# A nanobody against a Chryseobacterium TonB C-terminal domain-containing protein

The binder covered a surface made of several helices, the loop leaving one of them, and a short strand near the end of the target chain. The target was a TonB C-terminal domain-containing protein from Chryseobacterium, possibly just one domain of it, and the binder was a 112-residue nanobody. Structures and outcomes alike were computed, not measured, with each effect resting on a score for the predicted interface.

Target sequence: MKALFLSLFCLISSFCFSQQKEEFRLVKNYYNQHRSMLSTEFKKKFDLESDSFRKASIKVDFTLFMKKMDSIENVSMIAALLKVRNTEDLQSLKSPKSLSEITTEKPFVFEKSADYPGGFNTLRQEVANLFYTDGVYTEAKTVKTDVAFIVEKDGSISNVHAQGNNFTFNRQAEIALYSISEKFSPAIIKGETVRHQLTLPLTLTIED

Starting nanobody: EVQLVESGGGLVQAGGSLRLSCVASGIIGMPLRMAWYRQPPGNERDWVATIEDRFIFFADSVKGRFTVSRDNAKNTLYLQMNSLEPEDTATYYCWDKKFNIWGQGTLVTVSS

Predicted starting complex, target first:
């Protein structure tokens, strides 16, 4: 009986860990731990220092180290994006008919569209808050992309592709969308959950 | 302790303008990632804009009408609201991502 309960627990855990966005979550958690440790050490150093010039120097050093850590994290996020892409491409080769099973049915209107907790404004807000803007190279004052993605039957997302003119903005938008914290509620046709492609338009404004 | 204090809310007629301020205190570095949110009466809190350095994302409902700026010497984030509409009526909050801290809010009322 204990072996059966352990097997069920392992199956539940394996299902939770099968999501491809776990690659991005692991990177974020790793660097958040290091940021927390670094913040604690700089706060101790700052609080113990009595000289105003040395306090200012500690602030400058803290800012520099945090910016460097953000840059290193982003390199790891790019690596995670490449890994997720390769995994999705391999899955497409192994299961080429996953979309075709839906398209041979008669035309349908969705009973429910796929939806994010709090709606698309909440989704856009979360993407904006996760976004690594220093990874975007542009001379323009406005950069736009449309990020296409699939909401899977379990509410996870896959096949995230940004379709804008700015290469670096597209990559950062894809990373940010993969890094969201919540699952979607999936689309429903005739009482069945279905895979549904959505598009998230993003606009970055650059102020002087 | 890190604190955010909003100010500049008030009553304004539709088509008018208002400038909100958010002063950050008690931090050892400049807040790099901040946002504006708003909560309409009887509704959930809505995202307005996120700023990191000079890079800004806006919600669709305010794009082109609102701007965001920062004065690092004063540790102050600004929200300039132009062409105000009655649906912009809300309590406006600033938020700091690093510490996950909210201000107390400032009420903006836009009359028709």
């Amino acid at each position: 009986m204990k072996a059966l309960f352990l097997s069920l627990f392992c199956l539940i855990s394996s299902f939770c860990f099968s999501q491809q966005k776990e690659e991005f979550r692991l990177v974020k958690n790793y660097y958040n731990q290091h940021r927390s440790m670094l913040s604690t050490e700089f706060k101790k150093k700052f609080d113990l220092e009595s000289d105003s010039f040395r306090k200012a120097s500690i602030k400058v050093d803290f800012t520099l180290f945090m910016k460097k850590m953000d840059s290193i994290e982003n390199v790891s996020m790019i690596a995670a994006l490449l890994k997720v892409r390769n995994t999705e491409d391999l899955q497409s080769l192994k299961s080429p008919k996953s979309l075709s099973e839906i398209t041979t049915e008669k035309p349908f209107v969705f009973e429910k569209s796929a939806d994010y907790p709090g709606g698309f404004n909440t989704l856009r807000q979360e993407v904006a808050n996760l976004f690594y803007t220093d990874g975007v190279y542009t001379e323009a004052k406005t950069v736009k992309t449309d990020v296409a993605f699939i909401v899977e039957k379990d509410g996870s997302i896959s096949n995230v592709h940004a379709q804008g003119n700015n290469f670096t903005f597209n990559r950062q938008a894809e990373i940010a969308l993969y890094s969201i914290s919540e699952k979607f509620s999936p689309a429903i046709i005739k009482g069945e959950t279905v895979r549904h492609q959505l598009t998230l338009p993003l606009t970055l404004t650059i102020e002087d | 302790e890190v604190q955010l204090v909003e100010s500049g809310g008030g009553l304004v007629q539709a088509g008018g303008s208002l400038r909100l301020s958010c002063v950050a205190s008690g931090i050892i570095g400049m807040p790099l990632r901040m946002a504006w949110y708003r909560q309409p009466p009887g509704n959930e809190r809505d995202w307005v804009a996120t700023i990191e350095d000079r890079f800004i994302f806006f919600a669709d409902s305010v794009k082109g009408r609102f701007t965001v700026s920062r004065d690092n010497a004063k540790n102050t984030l600004y929200l300039q609201m132009n062409s105000l509409e009655p649906e912009d009526t809300a309590t406006y909050y600033c938020w700091d991502k690093k510490f996950n801290i909210w201000g107390q809010g400032t009420l903006v009322t836009v009359s028709s």

Residues are numbered sequentially along each chain, not by an antibody scheme. At the start, the nanobody's CDR2 ran along the target's T203 to E207, pairing backbone to backbone with T205 and E207. Framework residues Y37, W47 and D60 met the target helix carrying R124 and Q125, while I28 in CDR1 rested on the target's F46.

## Trial 1: I56->Y

Changing I56->Y in CDR2 made the design far inferior to the starting nanobody by the score. The isoleucine had shared a backbone hydrogen bond with target T205 and packed against E207. With tyrosine, no reliable binding pose emerged. A large ring may be hard to accommodate where the two backbones pair, though without a pose that remains a guess.

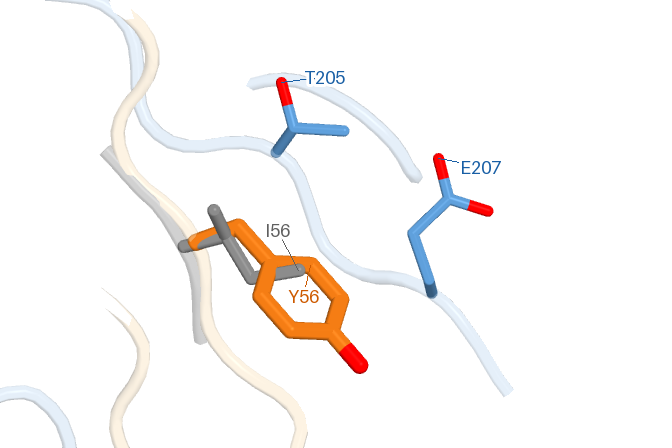
The I56->Y change beside target T205 and E207, with the old side chain in gray, the new one in orange and target residues in blue. These views use one predicted model apiece and draw its polar contacts as dashes; the text follows the consensus of the predictions, so the two can differ.

## Trial 2: I56->V and K98->L

Together, I56->V in CDR2 and K98->L in CDR3 proved far superior by the score, and this became the running best. Valine kept the backbone bond to target T205 and the packing on E207. K98 had made no persistent contact, whereas leucine settled against the target's R35 and M66. Elsewhere, binder W47 lost its backbone bond to target N121.

Leucine suits a methionine and the aliphatic stem of an arginine, whose charge would tend to repel lysine. That is a plausible source of the gain, but neither change was tested alone.

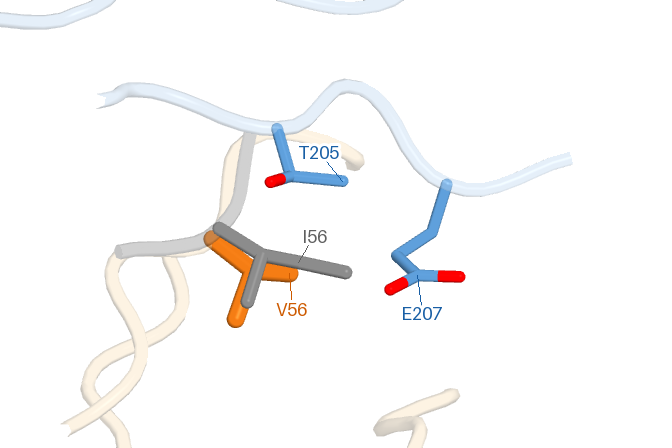
The I56->V change with target T205 and E207.

## Trial 3: V56->L

By the score, V56->L in CDR2 was far inferior to the running best. Leucine preserved the bond to target T205 and the contact with E207, and even added packing on T205. Its neighbours suffered, however: binder R54 stopped packing on target E207, and binder F57 came away from target F169 and T203. Valine and isoleucine branch at the beta carbon and favor an extended backbone. Leucine branches farther out and may have nudged the loop out of place.

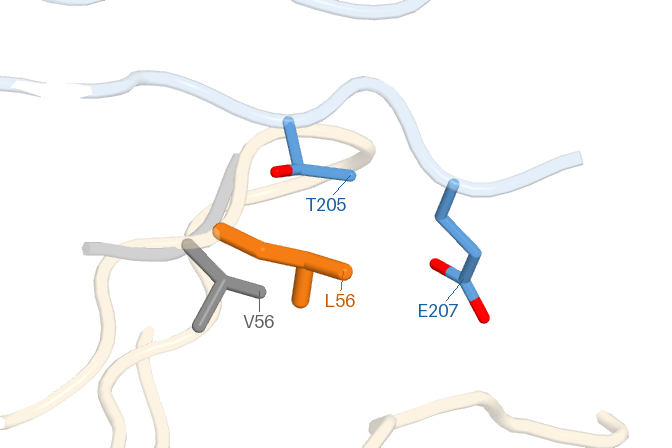
The V56->L change with target T205 and E207.

## Trial 4: F55->I and V56->I

The CDR2 pair F55->I and V56->I came out far inferior by the score. I55 touched the same target residues as the phenylalanine had, T133, L204 and I206, and I56 retained valine's contacts with T205 and E207. Only the packing of binder R54 on target E207 disappeared. These contacts hardly explain so large a drop. Isoleucine may fill the space at 55 less well than a ring, but the return to I56 could also have contributed.

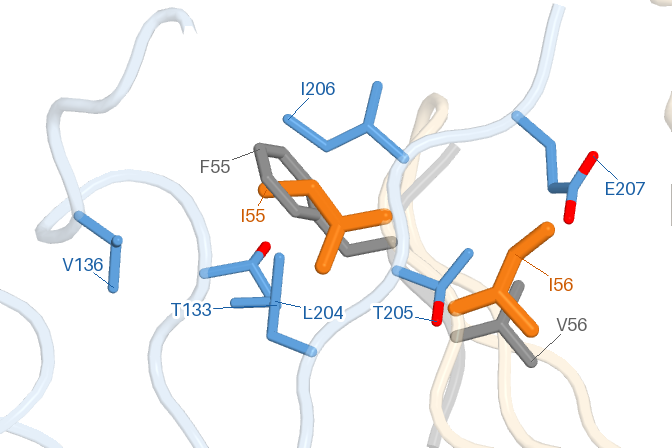
The F55->I and V56->I changes with target T133, L204, T205, I206 and E207.

## Trial 5: F57->M and F58->H

With F57->M and F58->H in CDR2, the design was far inferior to the running best by the score. F57 had occupied a largely hydrophobic site formed by target A128, F131, F169, T203 and L204. Methionine kept A128, F131 and L204 and reached L202, but gave up F169 and T203. F58 had lain on target T205 and E207, where histidine made no lasting contact. Both positions lost contacts, so the cost could not be assigned to either.

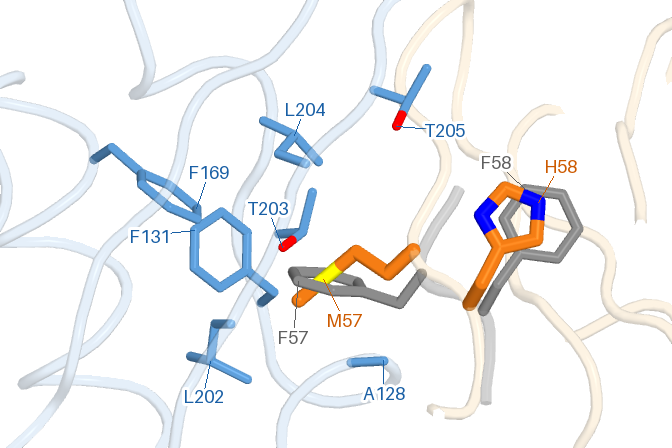
The F57->M and F58->H changes with target A128, F131, F169 and L202 to T205.

## Trial 6: F57->G

On its own, F57->G in CDR2 gave a design far inferior by the score, and the complex could no longer be modelled with confidence. The phenyl ring had bridged target A128 on the helix, F131 and F169 in loops, and T203 and L204 on the strand. Glycine offers nothing to fill that space and also loosens the backbone, either of which could unseat CDR2.

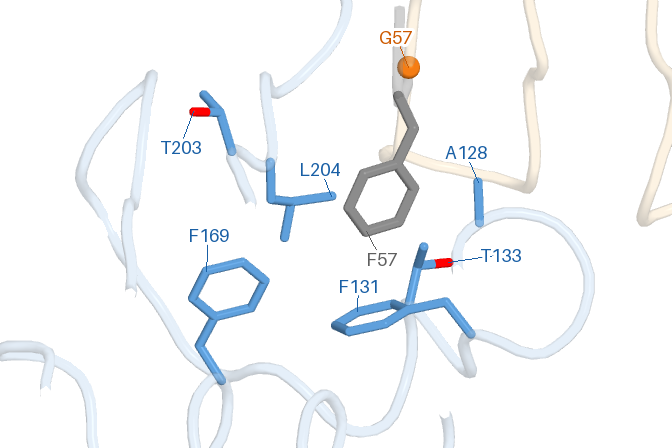
The F57->G change with target A128, F131, F169, T203 and L204.

## Trial 7: F57->N

The score placed F57->N, at the same CDR2 position, far below the running best. No dependable pose was found. Asparagine is less flexible than glycine, so a loose backbone seems an insufficient explanation for both results. More likely, the site lined by target F131, F169 and L204 needs a large nonpolar group, which a small amide cannot supply.

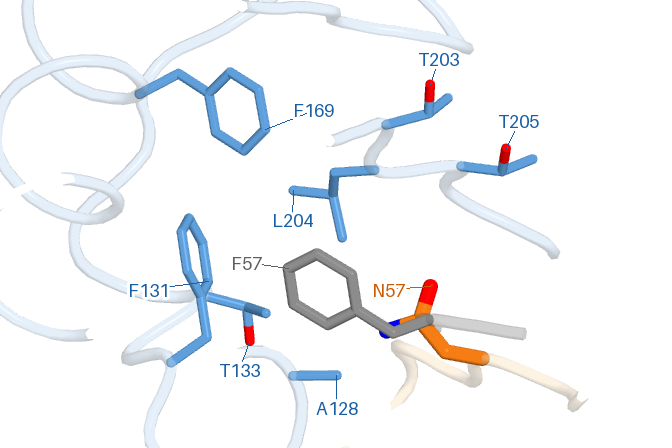
The F57->N change with target A128, F131, F169, T203 and L204.

## Trial 8: F58->H

Made singly, F58->H in CDR2 was plainly inferior by the score. Phenylalanine had packed on target T205 and E207, while histidine only grazed E207. The smaller, more polar ring probably covered this side of the strand less well. The loss was milder than in trial 5, suggesting that methionine at 57 had added a cost of its own there.

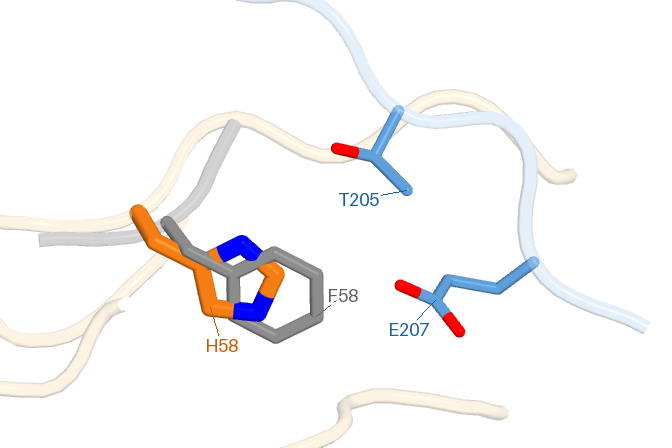
The F58->H change with target T205 and E207.

## Trial 9: F55->D and F57->D

Introducing F55->D and F57->D into CDR2 left the design far inferior by the score. The prediction settled on no trustworthy pose. Both rings had packed on target L204, with F55 also covering T133 and I206, and F57 reaching F131 and F169. Carboxylates are costly to bury in such surroundings, and the target's nearby D134 could have repelled them as well.

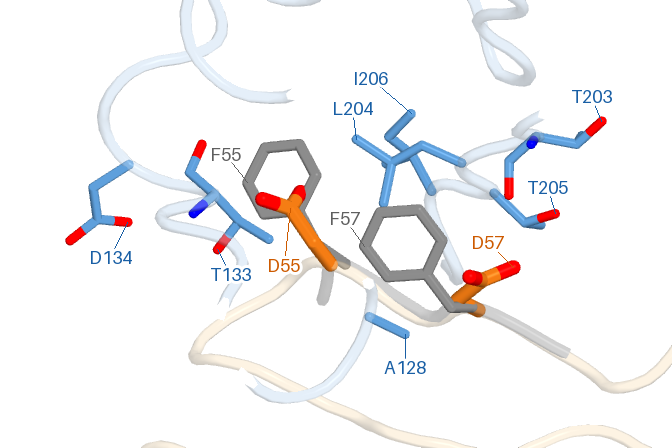
The F55->D and F57->D variant laid onto the earlier design's pose, with target A128, T133, D134 and T203 to I206.

## Trial 10: R33->H and F57->G

Combining R33->H in CDR1 with F57->G in CDR2 was far inferior by the score, and the nanobody could not be placed with confidence. R33 had packed on target N129 and hydrogen-bonded to the backbone of A128, N129 and F131. Histidine might be too short to do the same, but F57->G alone had already abolished the pose, so this trial said little about position 33.

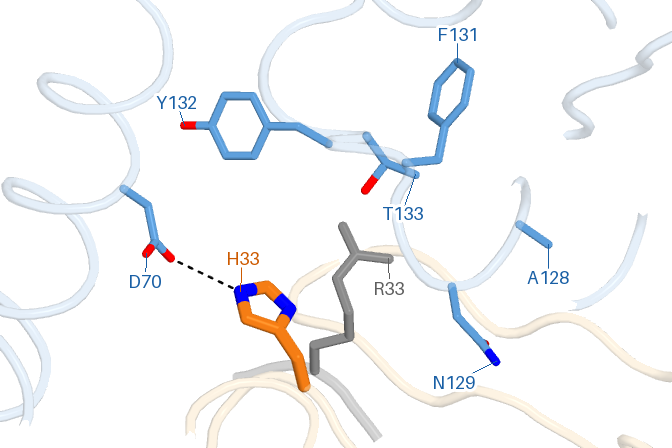
The R33->H change with target A128, N129 and F131.

## Trial 11: I28->K and F57->L

A design carrying I28->K in CDR1 and F57->L in CDR2 was far inferior to the running best by the score. I28 had nestled against the target's F42, F46 and F62, an aromatic patch with little to offer a charged group, and lysine found no stable contact. L57 held target A128, F131 and L204 but, like methionine, missed F169 and T203. Binder T50 also lost its hydrogen bond to target N129. Either change could have been responsible.

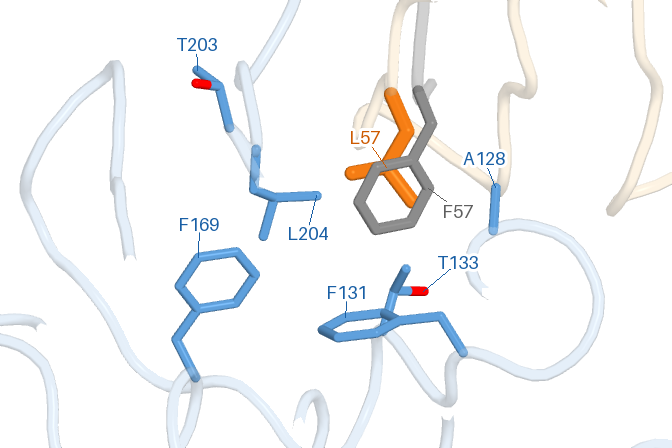
The F57->L change with target A128, F131, F169, T203 and L204.

## Trial 12: I28->V and F55->W

For I28->V in CDR1 with F55->W in CDR2, the result was far inferior by the score. Yet both new residues touched more of the target. V28 added K43, I58 and K59 to the aromatic patch, and W55 added T138 and T205 to the phenylalanine's partners. Binder E52 gained a bond to the backbone of target T133, while binder F57 lost target F169.

That contact had also gone in trials 3, 5 and 11. The bulkier indole may have shifted F57 in its site, although the valine's share is unknown.

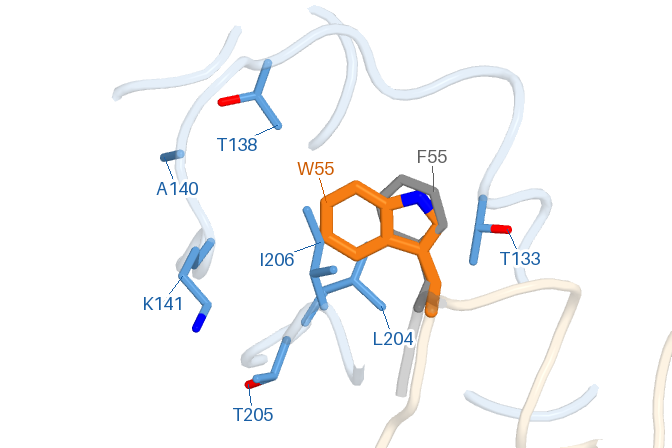
The F55->W change with target T133, T138, L204, T205 and I206.

## Trial 13: R33->K

The CDR1 change R33->K was plainly superior by the score and was carried into the running best. Like arginine, lysine packed on target N129 and hydrogen-bonded to the backbone of A128, N129 and F131. These carbonyls lie where a helix ends, a natural place for a positive charge. The compact ammonium group may fit among them more neatly, but the unchanged contacts do not explain the gain.

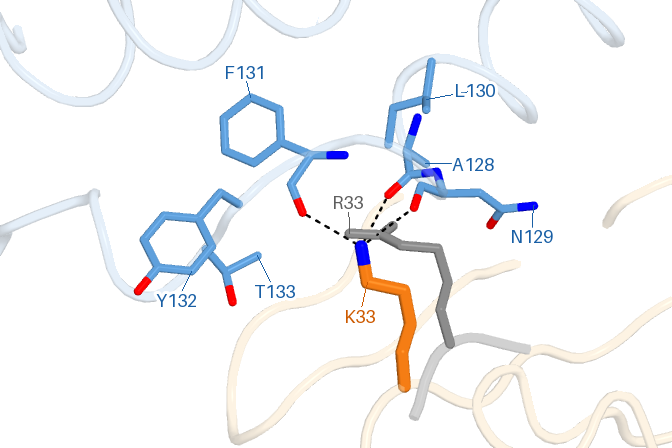
The R33->K change with target A128, N129 and F131.

## Trial 14: P31->N and F58->Y

Making P31->N in CDR1 and F58->Y in CDR2 gave a design plainly superior by the score, and both changes were kept. In the previous running best, F58 had only brushed target T205. Tyrosine packed on it and hydrogen-bonded to E207, presumably through its hydroxyl. P31 had made no consistent contact, and asparagine merely skimmed target T63 and K67.

Elsewhere, binder V2 gained packing on target K43, and binder I27 on K43 and F46, while binder R54 stopped packing on target E207. Removing proline may have let CDR1 resettle, so the gain could have come from either loop.

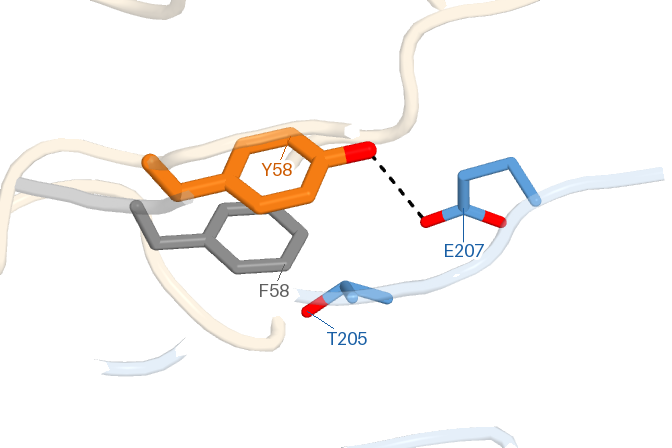
The F58->Y change with target T205 and E207.

## Trial 15: K33->S and R54->T

Against the running best, K33->S in CDR1 with R54->T in CDR2 was plainly inferior by the score. Serine, probably too short to reach, lost lysine's contacts with target A128, N129 and F131. Threonine kept the backbone bond to target E207 but not arginine's packing on I206.

Binder G29 and N31 gained hydrogen bonds to target K59, and binder W47 regained its bond to target N121. Meanwhile, binder V2 and I27 left target K43, and I27 also left F62. The new bonds apparently did not offset the losses, and the two changes were not separated.

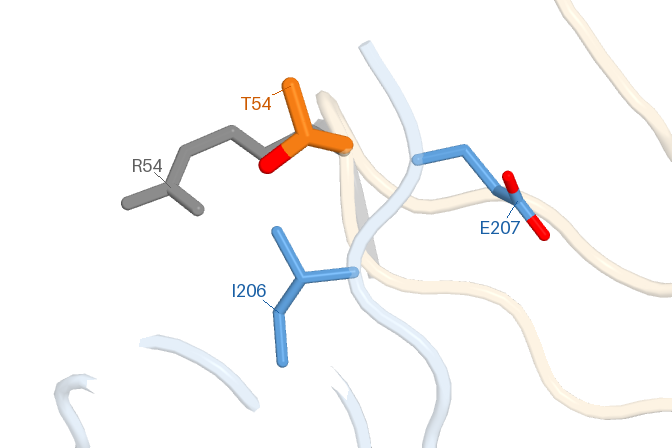
The R54->T change with target I206 and E207.

## The resulting design

The best design overall was that of trial 14, carrying P31->N, R33->K, I56->V, F58->Y and K98->L. It was far superior to the start by the score, and its interface was predicted with confidence.

Final nanobody: EVQLVESGGGLVQAGGSLRLSCVASGIIGMNLKMAWYRQPPGNERDWVATIEDRFVFYADSVKGRFTVSRDNAKNTLYLQMNSLEPEDTATYYCWDKLFNIWGQGTLVTVSS

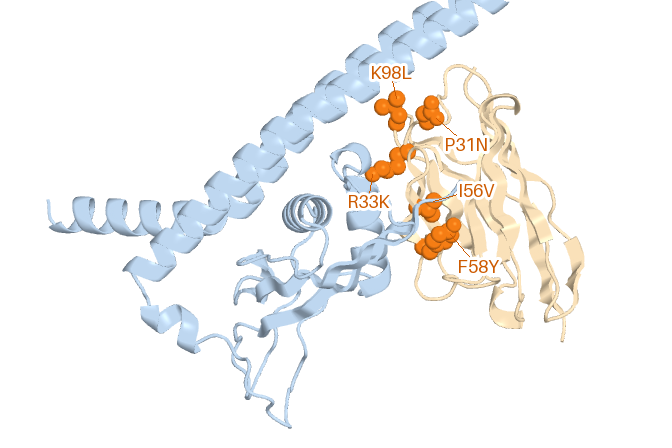
The whole final complex, with the target in pale blue, the binder in pale orange and side chains that differ from the start as orange spheres.

## What this target wants from a binder

The predictions favor a CDR2 paired with the target strand through the backbones of binder residues 54 and 56. They favor phenylalanine at 57, reaching target F131, F169 and L204, and phenylalanine at 55, over T133, L204 and I206. Position 56 appears to need a compact, beta-branched residue such as valine, and 58 a large ring such as tyrosine, which can also bond to target E207.

Around the helices, the models favor a long, positive side chain at binder position 33, with lysine ahead of arginine, facing the backbone of target A128, N129 and F131. Nonpolar binder residues I27, L98 and F99 covered the patch around target F42, F46, F62 and M66, although their individual worth was not isolated. Binder Y37 and D60, never varied, supplied a hydrogen bond to target Q125 and a salt bridge to R124.

The predictions argue against small or polar residues at 57, leucine or tyrosine at 56, and histidine at 58. Aspartate, isoleucine or tryptophan at 55, lysine at 28 and serine at 33 are also suspect, though each was tried only alongside another change. Extra contacts did not assure better predicted binding, particularly when binder F57 lost touch with target F169.